# A nanobody against an Imperialibacter HPt domain-containing protein

The nanobody covered a largely helical surface of an HPt domain-containing protein from Imperialibacter, where exposed aliphatic side chains lay among glutamines, small hydroxyl-bearing residues and an arginine. All structures and binding outcomes were computed rather than measured.

Target sequence: MNTAVTLEQPKPLNIDFSIYTDDDQEFKKELCLLLVDNVKELHAALQESVQAGNLATFSATCHKVAVSIDMIDDHHVNTLIEKVKDAFYAQHPLLIAQYTSRLSAALLQLVIDIEAEIAMR

Starting nanobody: QVQLVESGGGVVQPGRSLRLSCAASGSISSFDIMGWYRQAPGKQRELVASIIIIGGWTNYADSVKGRFTISRDNSKNTMYLQMNSLKPEDTAVYYCYAKDADIEIDDYDEDLLYWGQGTQVTVSS

The two are predicted to dock like this:
């Protein structure tokens, strides 16, 4: 049973697109493309912070893409971000590996979920 | 139960290279992390290198960055540590470890890890 690190079929987003896009489908597509880019950037920053052994790149990128993360409002992702920060502050290598692995999988799943939203018409 | 078996240790002169292997009896894709610790006599166990299995992200102790490389071959269920430019301070017993992705660690709990038996690396003239 490996649900925390297993990529799954697309899941519904928690975004109310009507608030942000006023039902404009082309604007919805552009917003989703921006969200995907920002989630991918956060994923890359996580890798850099793991390789460097500190939170510098990851924290900076969290600030940069904060609006996108807040808009997505994925509670699982948000919890894992805090768990990763806590593990780095504790300097606990196994907790770092555990939560960075799970956050990596959650961010990749989030990309899948957003891209599925782009495909819907 | 998963077994981890290290190999590749030995005695080498400073500046030389060794490659350690850690073979798993089961699929390494079931782990979320694998890595290497080392312990020199009279010292605490030190994390050397780790690899997060999904994504292949690596982390290294500062003392080995640029000299050691961790990698894996999923088809052989084996993780490697390439150790270049070896120094006397690298002398230690090297242990591979792995964590099952299905196991939750809330606190530091080495009892929930799989460990190899260790392989000795000695760097001296």
């Amino acid at each position: 049973m490996n649900t925390a690190v297993t990529l799954e079929q697309p899941k519904p987003l928690n975004i109310d697109f009507s608030i942000y896009t006023d039902d404009d489908q082309e604007f919805k597509k552009e917003l989703c493309l921006l969200l995907v880019d920002n989630v991918k950037e956060l994923h890359a920053a996580l890798q850099e912070s793991v390789q460097a052994g500190n939170l510098a790149t990851f924290s900076a990128t969290c600030h940069k893409v904060a609006v996108s993360i807040d808009m997505i409002d994925d509670h699982h992702v948000n919890t894992l971000i805090e768990k990763v920060k806590d593990a780095f502050y504790a300097q606990h290598p196994l907790l770092i590996a555990q939560y960075t692995s799970r956050l990596s999988a959650a961010l990749l799943q989030l990309v899948i979920d957003i891209e599925a939203e782009i495909a819907m018409r | 139960q998963v077994q981890l078996v290290e190999s590749g240790g030995g005695v080498v002169q400073p500046g030389r290279s060794l490659r350690l292997s850690c073979a798993a009896s089961g699929s390494i894709s079931s782990f979320d992390i694998m890595g290497w610790y080392r312990q020199a006599p009279g010292k605490q166990r030190e994390l050397v290198a780790s690899i997060i299995i999904i994504g292949g992200w690596t982390n290294y102790a500062d003392s080995v960055k640029g000299r050691f490389t961790i990698s894996r071959d999923n088809s052989k269920n084996t993780m490697y540590l390439q150790m270049n430019s070896l120094k006397p301070e690298d002398t230690a017993v090297y242990y591979c470890y792995a964590k099952d992705a299905d196991i939750e660690i809330d606190d530091y709990d080495e009892d929930l890890l799989y460990w190899g038996q260790g392989t000795q690396v000695t760097v001296s003239s």

Numbering runs sequentially along each chain and follows no antibody scheme. Initially, the binder's CDR2 laid Trp57 across target His43, Leu46, Gln47, Val50 and Ser104. CDR1 touched target Ala97, and CDR3 followed the stretch from His92 to Arg102. Each variant was built from, and compared with, the incumbent, the best design so far.

## The Gln98 and Val50 surfaces

The K99D/L113F edits lowered predicted affinity. Binder Lys99 had hydrogen-bonded to target Gln98, and Leu113 had rested against target Leu94. The variant could not be placed reliably, so a shorter reach at 99 and crowding at 113 remained only possible explanations. The starting design was retained.

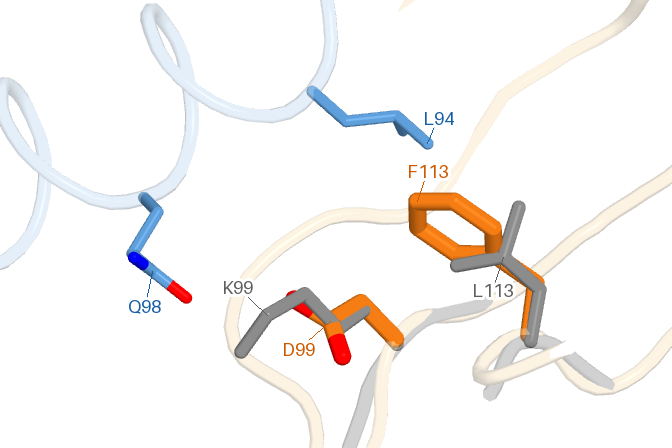
K99D/L113F is laid onto the earlier pose near target Leu94 and Gln98, with old side chains gray, new ones orange and target residues blue. Here and below, any dashes link polar atoms that lie close in one sampled model; the description keeps to bonds found in a majority of the models.

Carrying G55W/E104D, the binder formed a stronger predicted interaction and became the incumbent. Where glycine had made no steady contact, Trp55 covered target Leu46, Gln47, Val50, Thr100 and Ser104 and hydrogen-bonded to Thr100. Binder Asp104 preserved the salt bridge to target Arg102, with a hydrogen bond to Gln98 replacing one to Tyr99. The pose shifted, and binder Ile52 left target Val50. Burial of the large indole plausibly helped, although the edits were not separated.

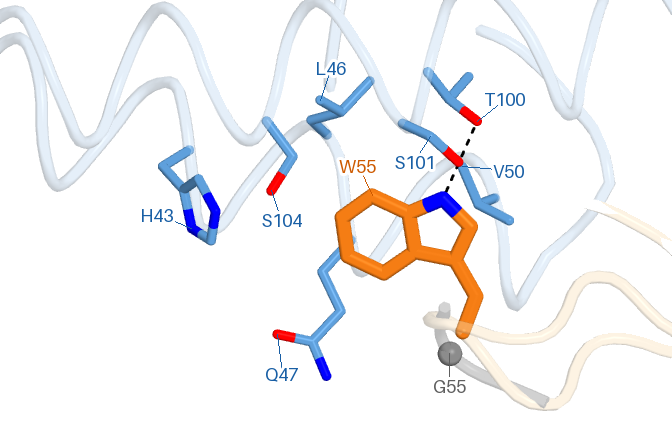
G55W is shown near target Leu46, Val50 and Thr100, with the old binder laid onto the new pose.

Introducing W57Y/D102K raised predicted affinity, and both edits were kept. In the shifted pose, binder Trp57 had lain against target Val50 and Gln51. Tyrosine held those contacts but lost a hydrogen bond to the Val50 backbone. Binder residue 102 only grazed target Arg102 before and after, so the contacts did not explain the gain.

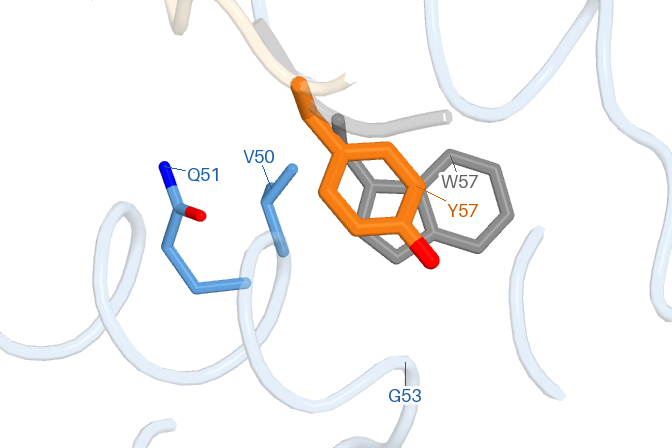
W57Y is shown beside target Val50 and Gln51.

The Y57R/A101S edits increased modelled affinity and were carried forward. Binder Arg57 still lay against target Val50 and Gln51 and added hydrogen bonds to their backbones, while Ser101 lost alanine's backbone bond to target Arg102. A flexible donor may suit those backbone carbonyls, though its contribution was not isolated.

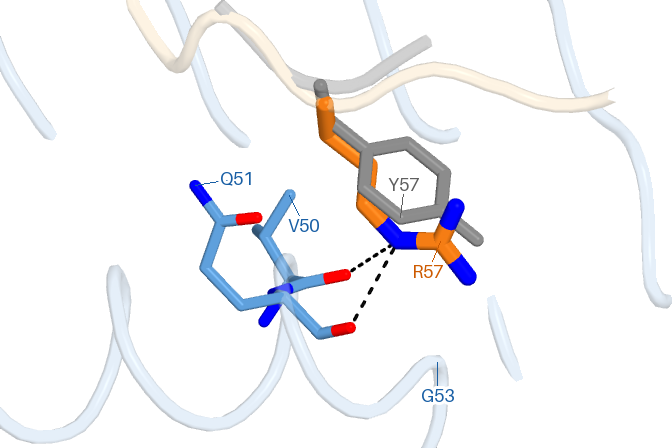
Y57R is shown with target Val50, Gln51 and Gly53.

## CDR3 along Leu94 and Tyr99

With Y97L/D106E, the predicted interaction roughly matched that of the incumbent, which was retained. Binder residue 97 remained marginal to target Leu94. Glu106 kept the hydrogen bond to target Tyr99, packed against Leu95 and Tyr99, and formed a salt bridge with Lys83. Elsewhere, binder Asp104 gained packing against target Arg102, while Leu113 lost target Leu94. The added contacts brought no evident net benefit.

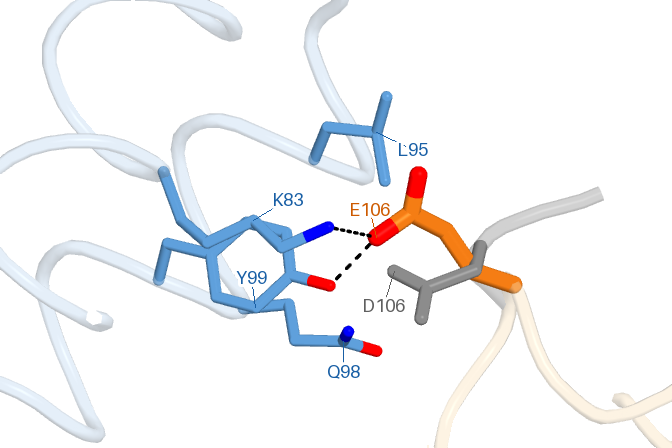
D106E is shown among target Lys83, Leu95 and Tyr99.

Introducing D106G/L113I sharply lowered predicted affinity, and the pair was dropped. Gly106 lost the hydrogen bond to target Tyr99, and neighbouring binder Ile105 came away from target Leu95. Ile113 still met target Leu94, now joined by binder Glu110. Glycine may have loosened the loop, but an effect of L113I could not be excluded.

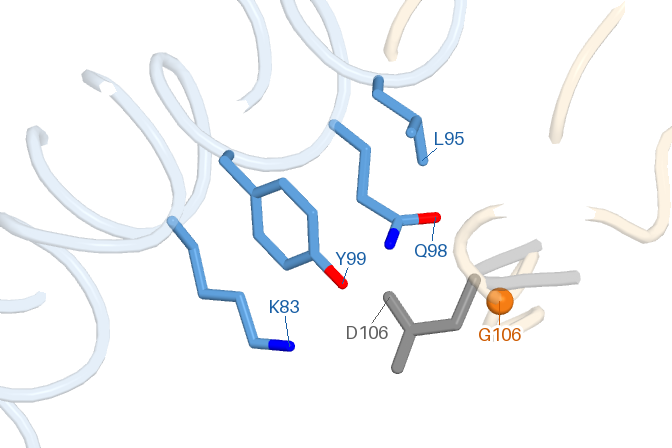
D106G is shown near target Leu95, Gln98 and Tyr99.

## The helical face beneath CDR2

The W55G/R57W edits greatly reduced computed affinity and were discarded. With both starting residues restored, Trp57 took over much of the patch vacated by Trp55, but made neither its bond to target Thr100 nor arginine's backbone bonds. Binder Asp32 and Ile54 also lost contact with target Gln98 and Ser101, respectively. The patch seemed better served by an indole at 55, leaving residue 57 free to meet target Gln51.

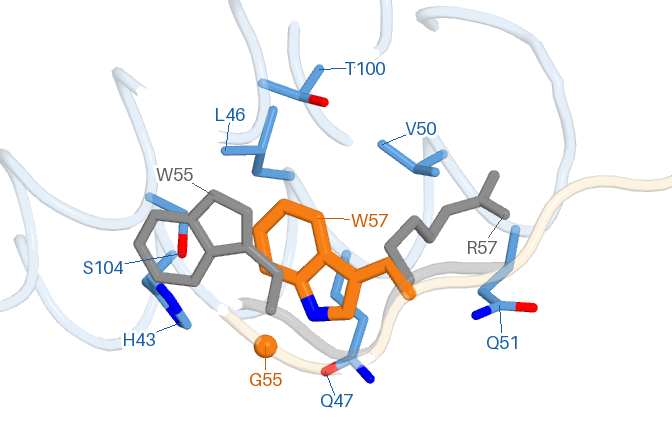
W55G/R57W is shown near target Leu46, Val50 and Thr100, with the old binder laid onto the new pose.

Carrying I54R/Y97V, the binder was predicted to bind more weakly, so the incumbent stayed. Arg54 kept contact with target Ser101 and added packing and a hydrogen bond at Ser104, while Val97 lost a glancing contact with target Leu94. These contacts did not account for the decline.

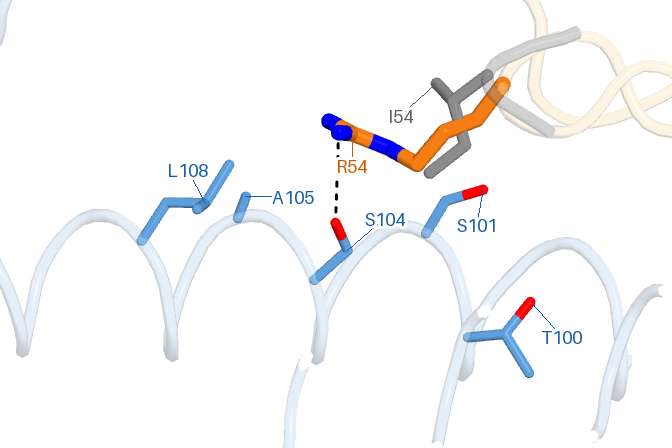
I54R is shown beside target Ser101 and Ser104.

Introducing I52W/D104H lowered predicted affinity severely, and neither edit was kept. Binder Ile52 had sat against target Ala97, and Asp104 had paired with target Arg102. No dependable pose emerged. Tryptophan might have been too bulky, and histidine lacked the negative charge for the salt bridge.

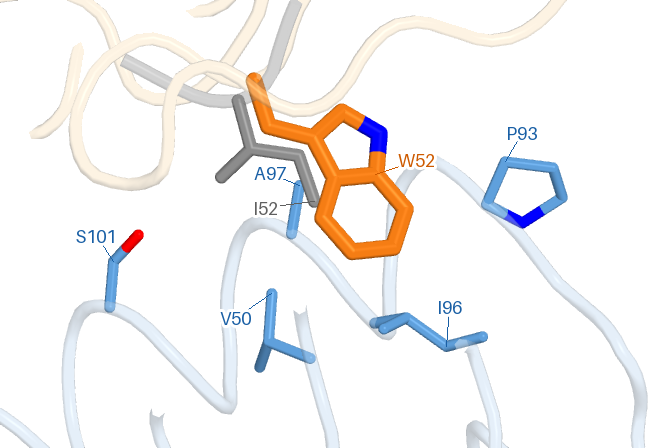
I52W is shown near target Val50, Ile96 and Ala97.

The W55L/S101E edits caused a large fall in modelled affinity and were rejected. Binder Trp55 had spanned two target helices, whereas Ser101 had only brushed target Arg102. The new pose was uncertain, but leucine could supply neither the indole's breadth nor its hydrogen-bond donor, making it the likelier cause.

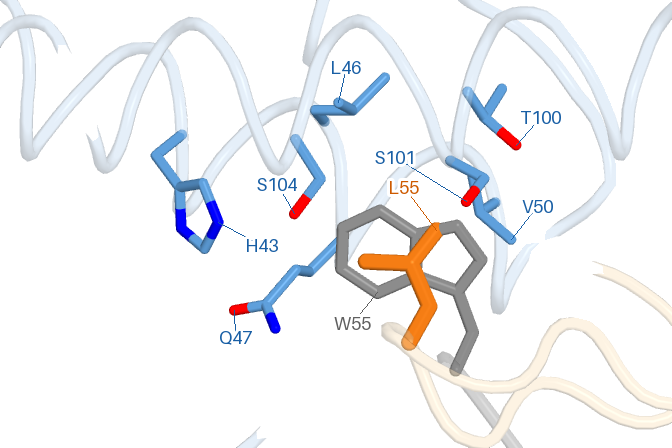
W55L is shown among target Leu46, Gln47, Val50 and Thr100.

With D32N/R57Y, the predicted interaction was far weaker than that of the incumbent, which stood. Asp32 in CDR1 had contacted target Ala97 and Gln98, and Arg57 had bonded to the target backbone. The variant had no reliable placement. Because Tyr57 had been tolerated earlier, suspicion fell on D32N or the combination.

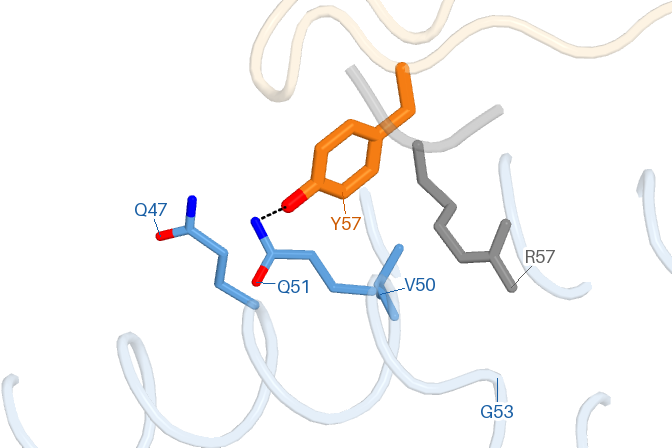
R57Y is shown beside target Gln47, Val50 and Gln51.

## Contacts from Leu94 to Arg102 and around Val50

Introducing S29H/I105L left predicted affinity about the same, and the edits were not adopted. Binder residue 29 only skimmed the target's N-terminus in either form. Leu105 reproduced isoleucine's packing against target Leu94 and Leu95 and its backbone bond to Gln98, as befits a conservative exchange. Binder Asp106 gained a salt bridge to target Lys83 and packing against Tyr99, without evident advantage.

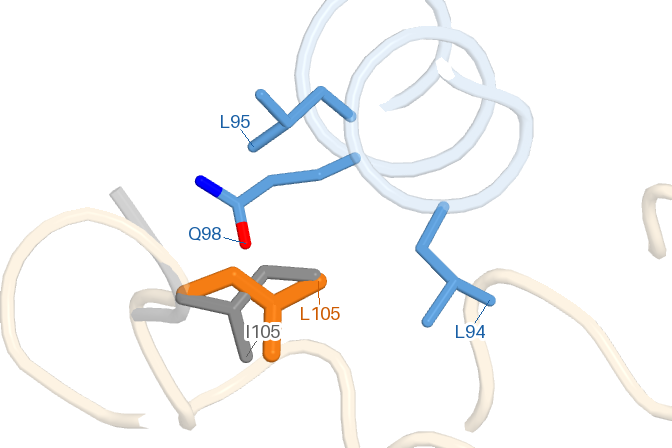
I105L is shown with target Leu94, Leu95 and Gln98.

The R57Q/I103Y edits kept computed affinity essentially unchanged, and the incumbent remained. Gln57 lay against target Val50 and Gln51 without arginine's hydrogen bonds, suggesting that these were dispensable here. Tyr103 held target Arg102 through its backbone, as isoleucine had. Binder Asp104 gained packing against that arginine, while Ile105 lost target Leu94 and Leu95.

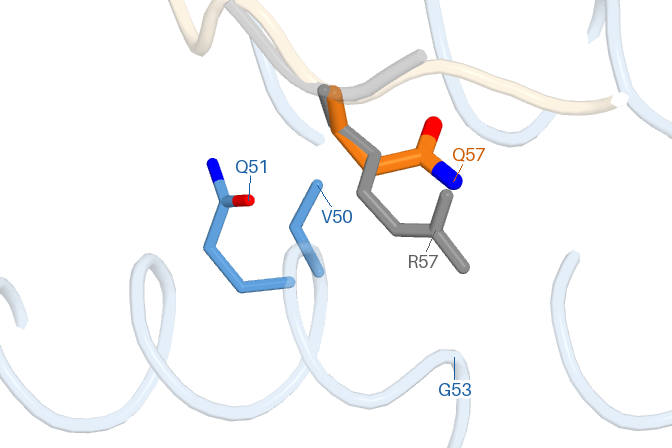
R57Q is shown near target Val50 and Gln51.

Carrying D32E/W55F/I103T/L113Y, the binder formed a much weaker predicted interaction and was set aside. The replaced residues had engaged target Ala97 and Gln98, the Val50 patch, Arg102 and Leu94, respectively, and no trustworthy pose was found for their successors. Phenylalanine could not donate the indole's bond to target Thr100, but any of the four edits might have contributed.

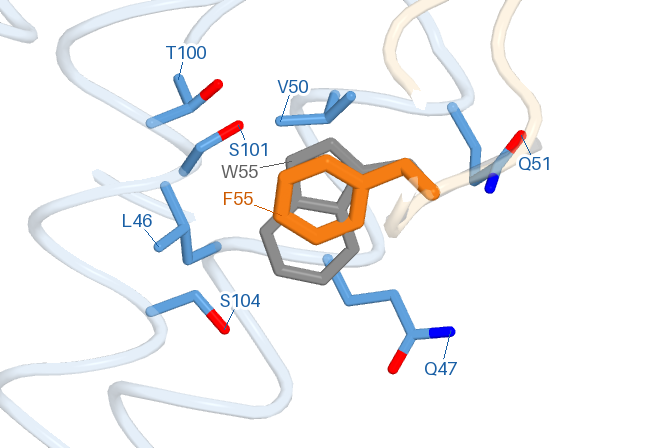
W55F is shown among target Leu46, Val50, Thr100 and Ser104.

Introducing R57K/S101G/I105L/D106Y raised predicted affinity and gave a new incumbent. Lys57 stayed against target Val50 and Gln51, bonding to the latter's backbone. Gly101 gained a backbone bond to target Arg102, perhaps through greater conformational freedom. Leu105 preserved isoleucine's contacts, whereas Tyr106 gave up the bond to target Tyr99 and scarcely reached the surface. No single edit could be credited.

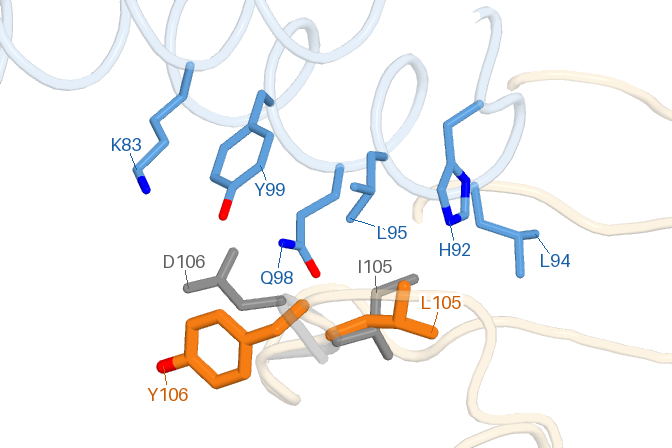
I105L/D106Y is shown near target Leu94, Leu95, Gln98 and Tyr99.

The I54M/G101A/L105V/Y106S edits reduced modelled affinity and were not kept. Met54 extended from target Ser101 to Ser104, and Ser106 remained peripheral. Ala101 lost the backbone bond to target Arg102. Val105 kept its bond to target Gln98 but no longer met Leu94 or Leu95, probably being too short. Binder Asp32 also left target Gln98. Together, these losses may have outweighed the added packing.

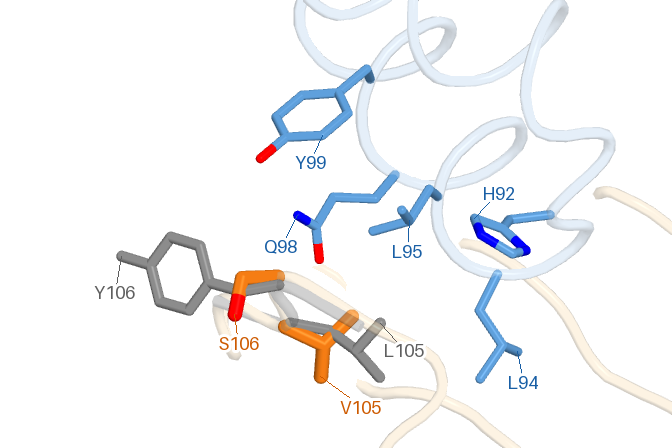
L105V/Y106S is shown near target Leu94, Leu95 and Tyr99.

## The interface as a whole

The best design carried G55W/W57K/A101G/D102K/E104D/I105L/D106Y. It was predicted to bind far better than the starting nanobody, with a confidently modelled interface.

Best sequence: QVQLVESGGGVVQPGRSLRLSCAASGSISSFDIMGWYRQAPGKQRELVASIIIIWGKTNYADSVKGRFTISRDNSKNTMYLQMNSLKPEDTAVYYCYAKDGKIDLYDYDEDLLYWGQGTQVTVSS

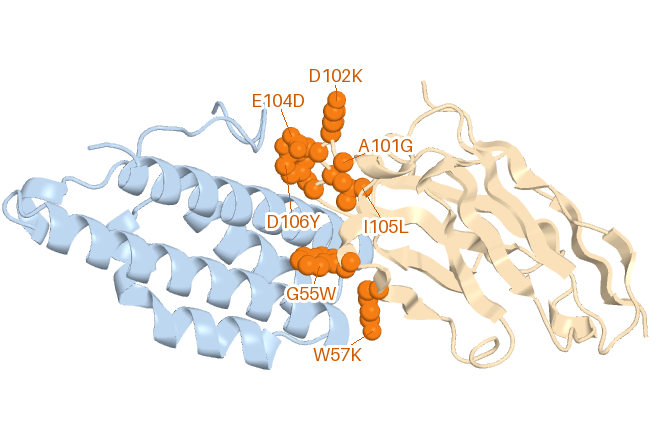
The whole final complex is shown with the target pale blue, the binder pale orange and side chains differing from the start as orange spheres.

The predictions favored tryptophan at binder position 55, covering the target patch around Leu46 and Val50 and donating a hydrogen bond to Thr100. At binder position 57, they favored a long polar side chain, such as lysine or arginine, beside target Val50 and Gln51. Binder Asp32, Ile33 and Ile52 surrounded target Ala97, and Ile54 met target Ser101.

In CDR3, the favored arrangement placed Lys99 on target Gln98, Asp104 against target Arg102, and the backbones of residues 101 and 103 within bonding distance of that arginine. Leucine or isoleucine at 105 covered target Leu94 and Leu95, supported by binder Leu113 on Leu94 and binder Tyr108 on His92.

Edits always came in groups, so the cautions are inferences. The predictions disfavored variants that shrank binder Trp55, replaced Asp32, Ile54 or Leu113, enlarged Ile52, removed the charge at 104, reversed it at 99, shortened residue 105 or put glycine at 106. Extra polar contacts at the rim were no assurance of stronger predicted binding.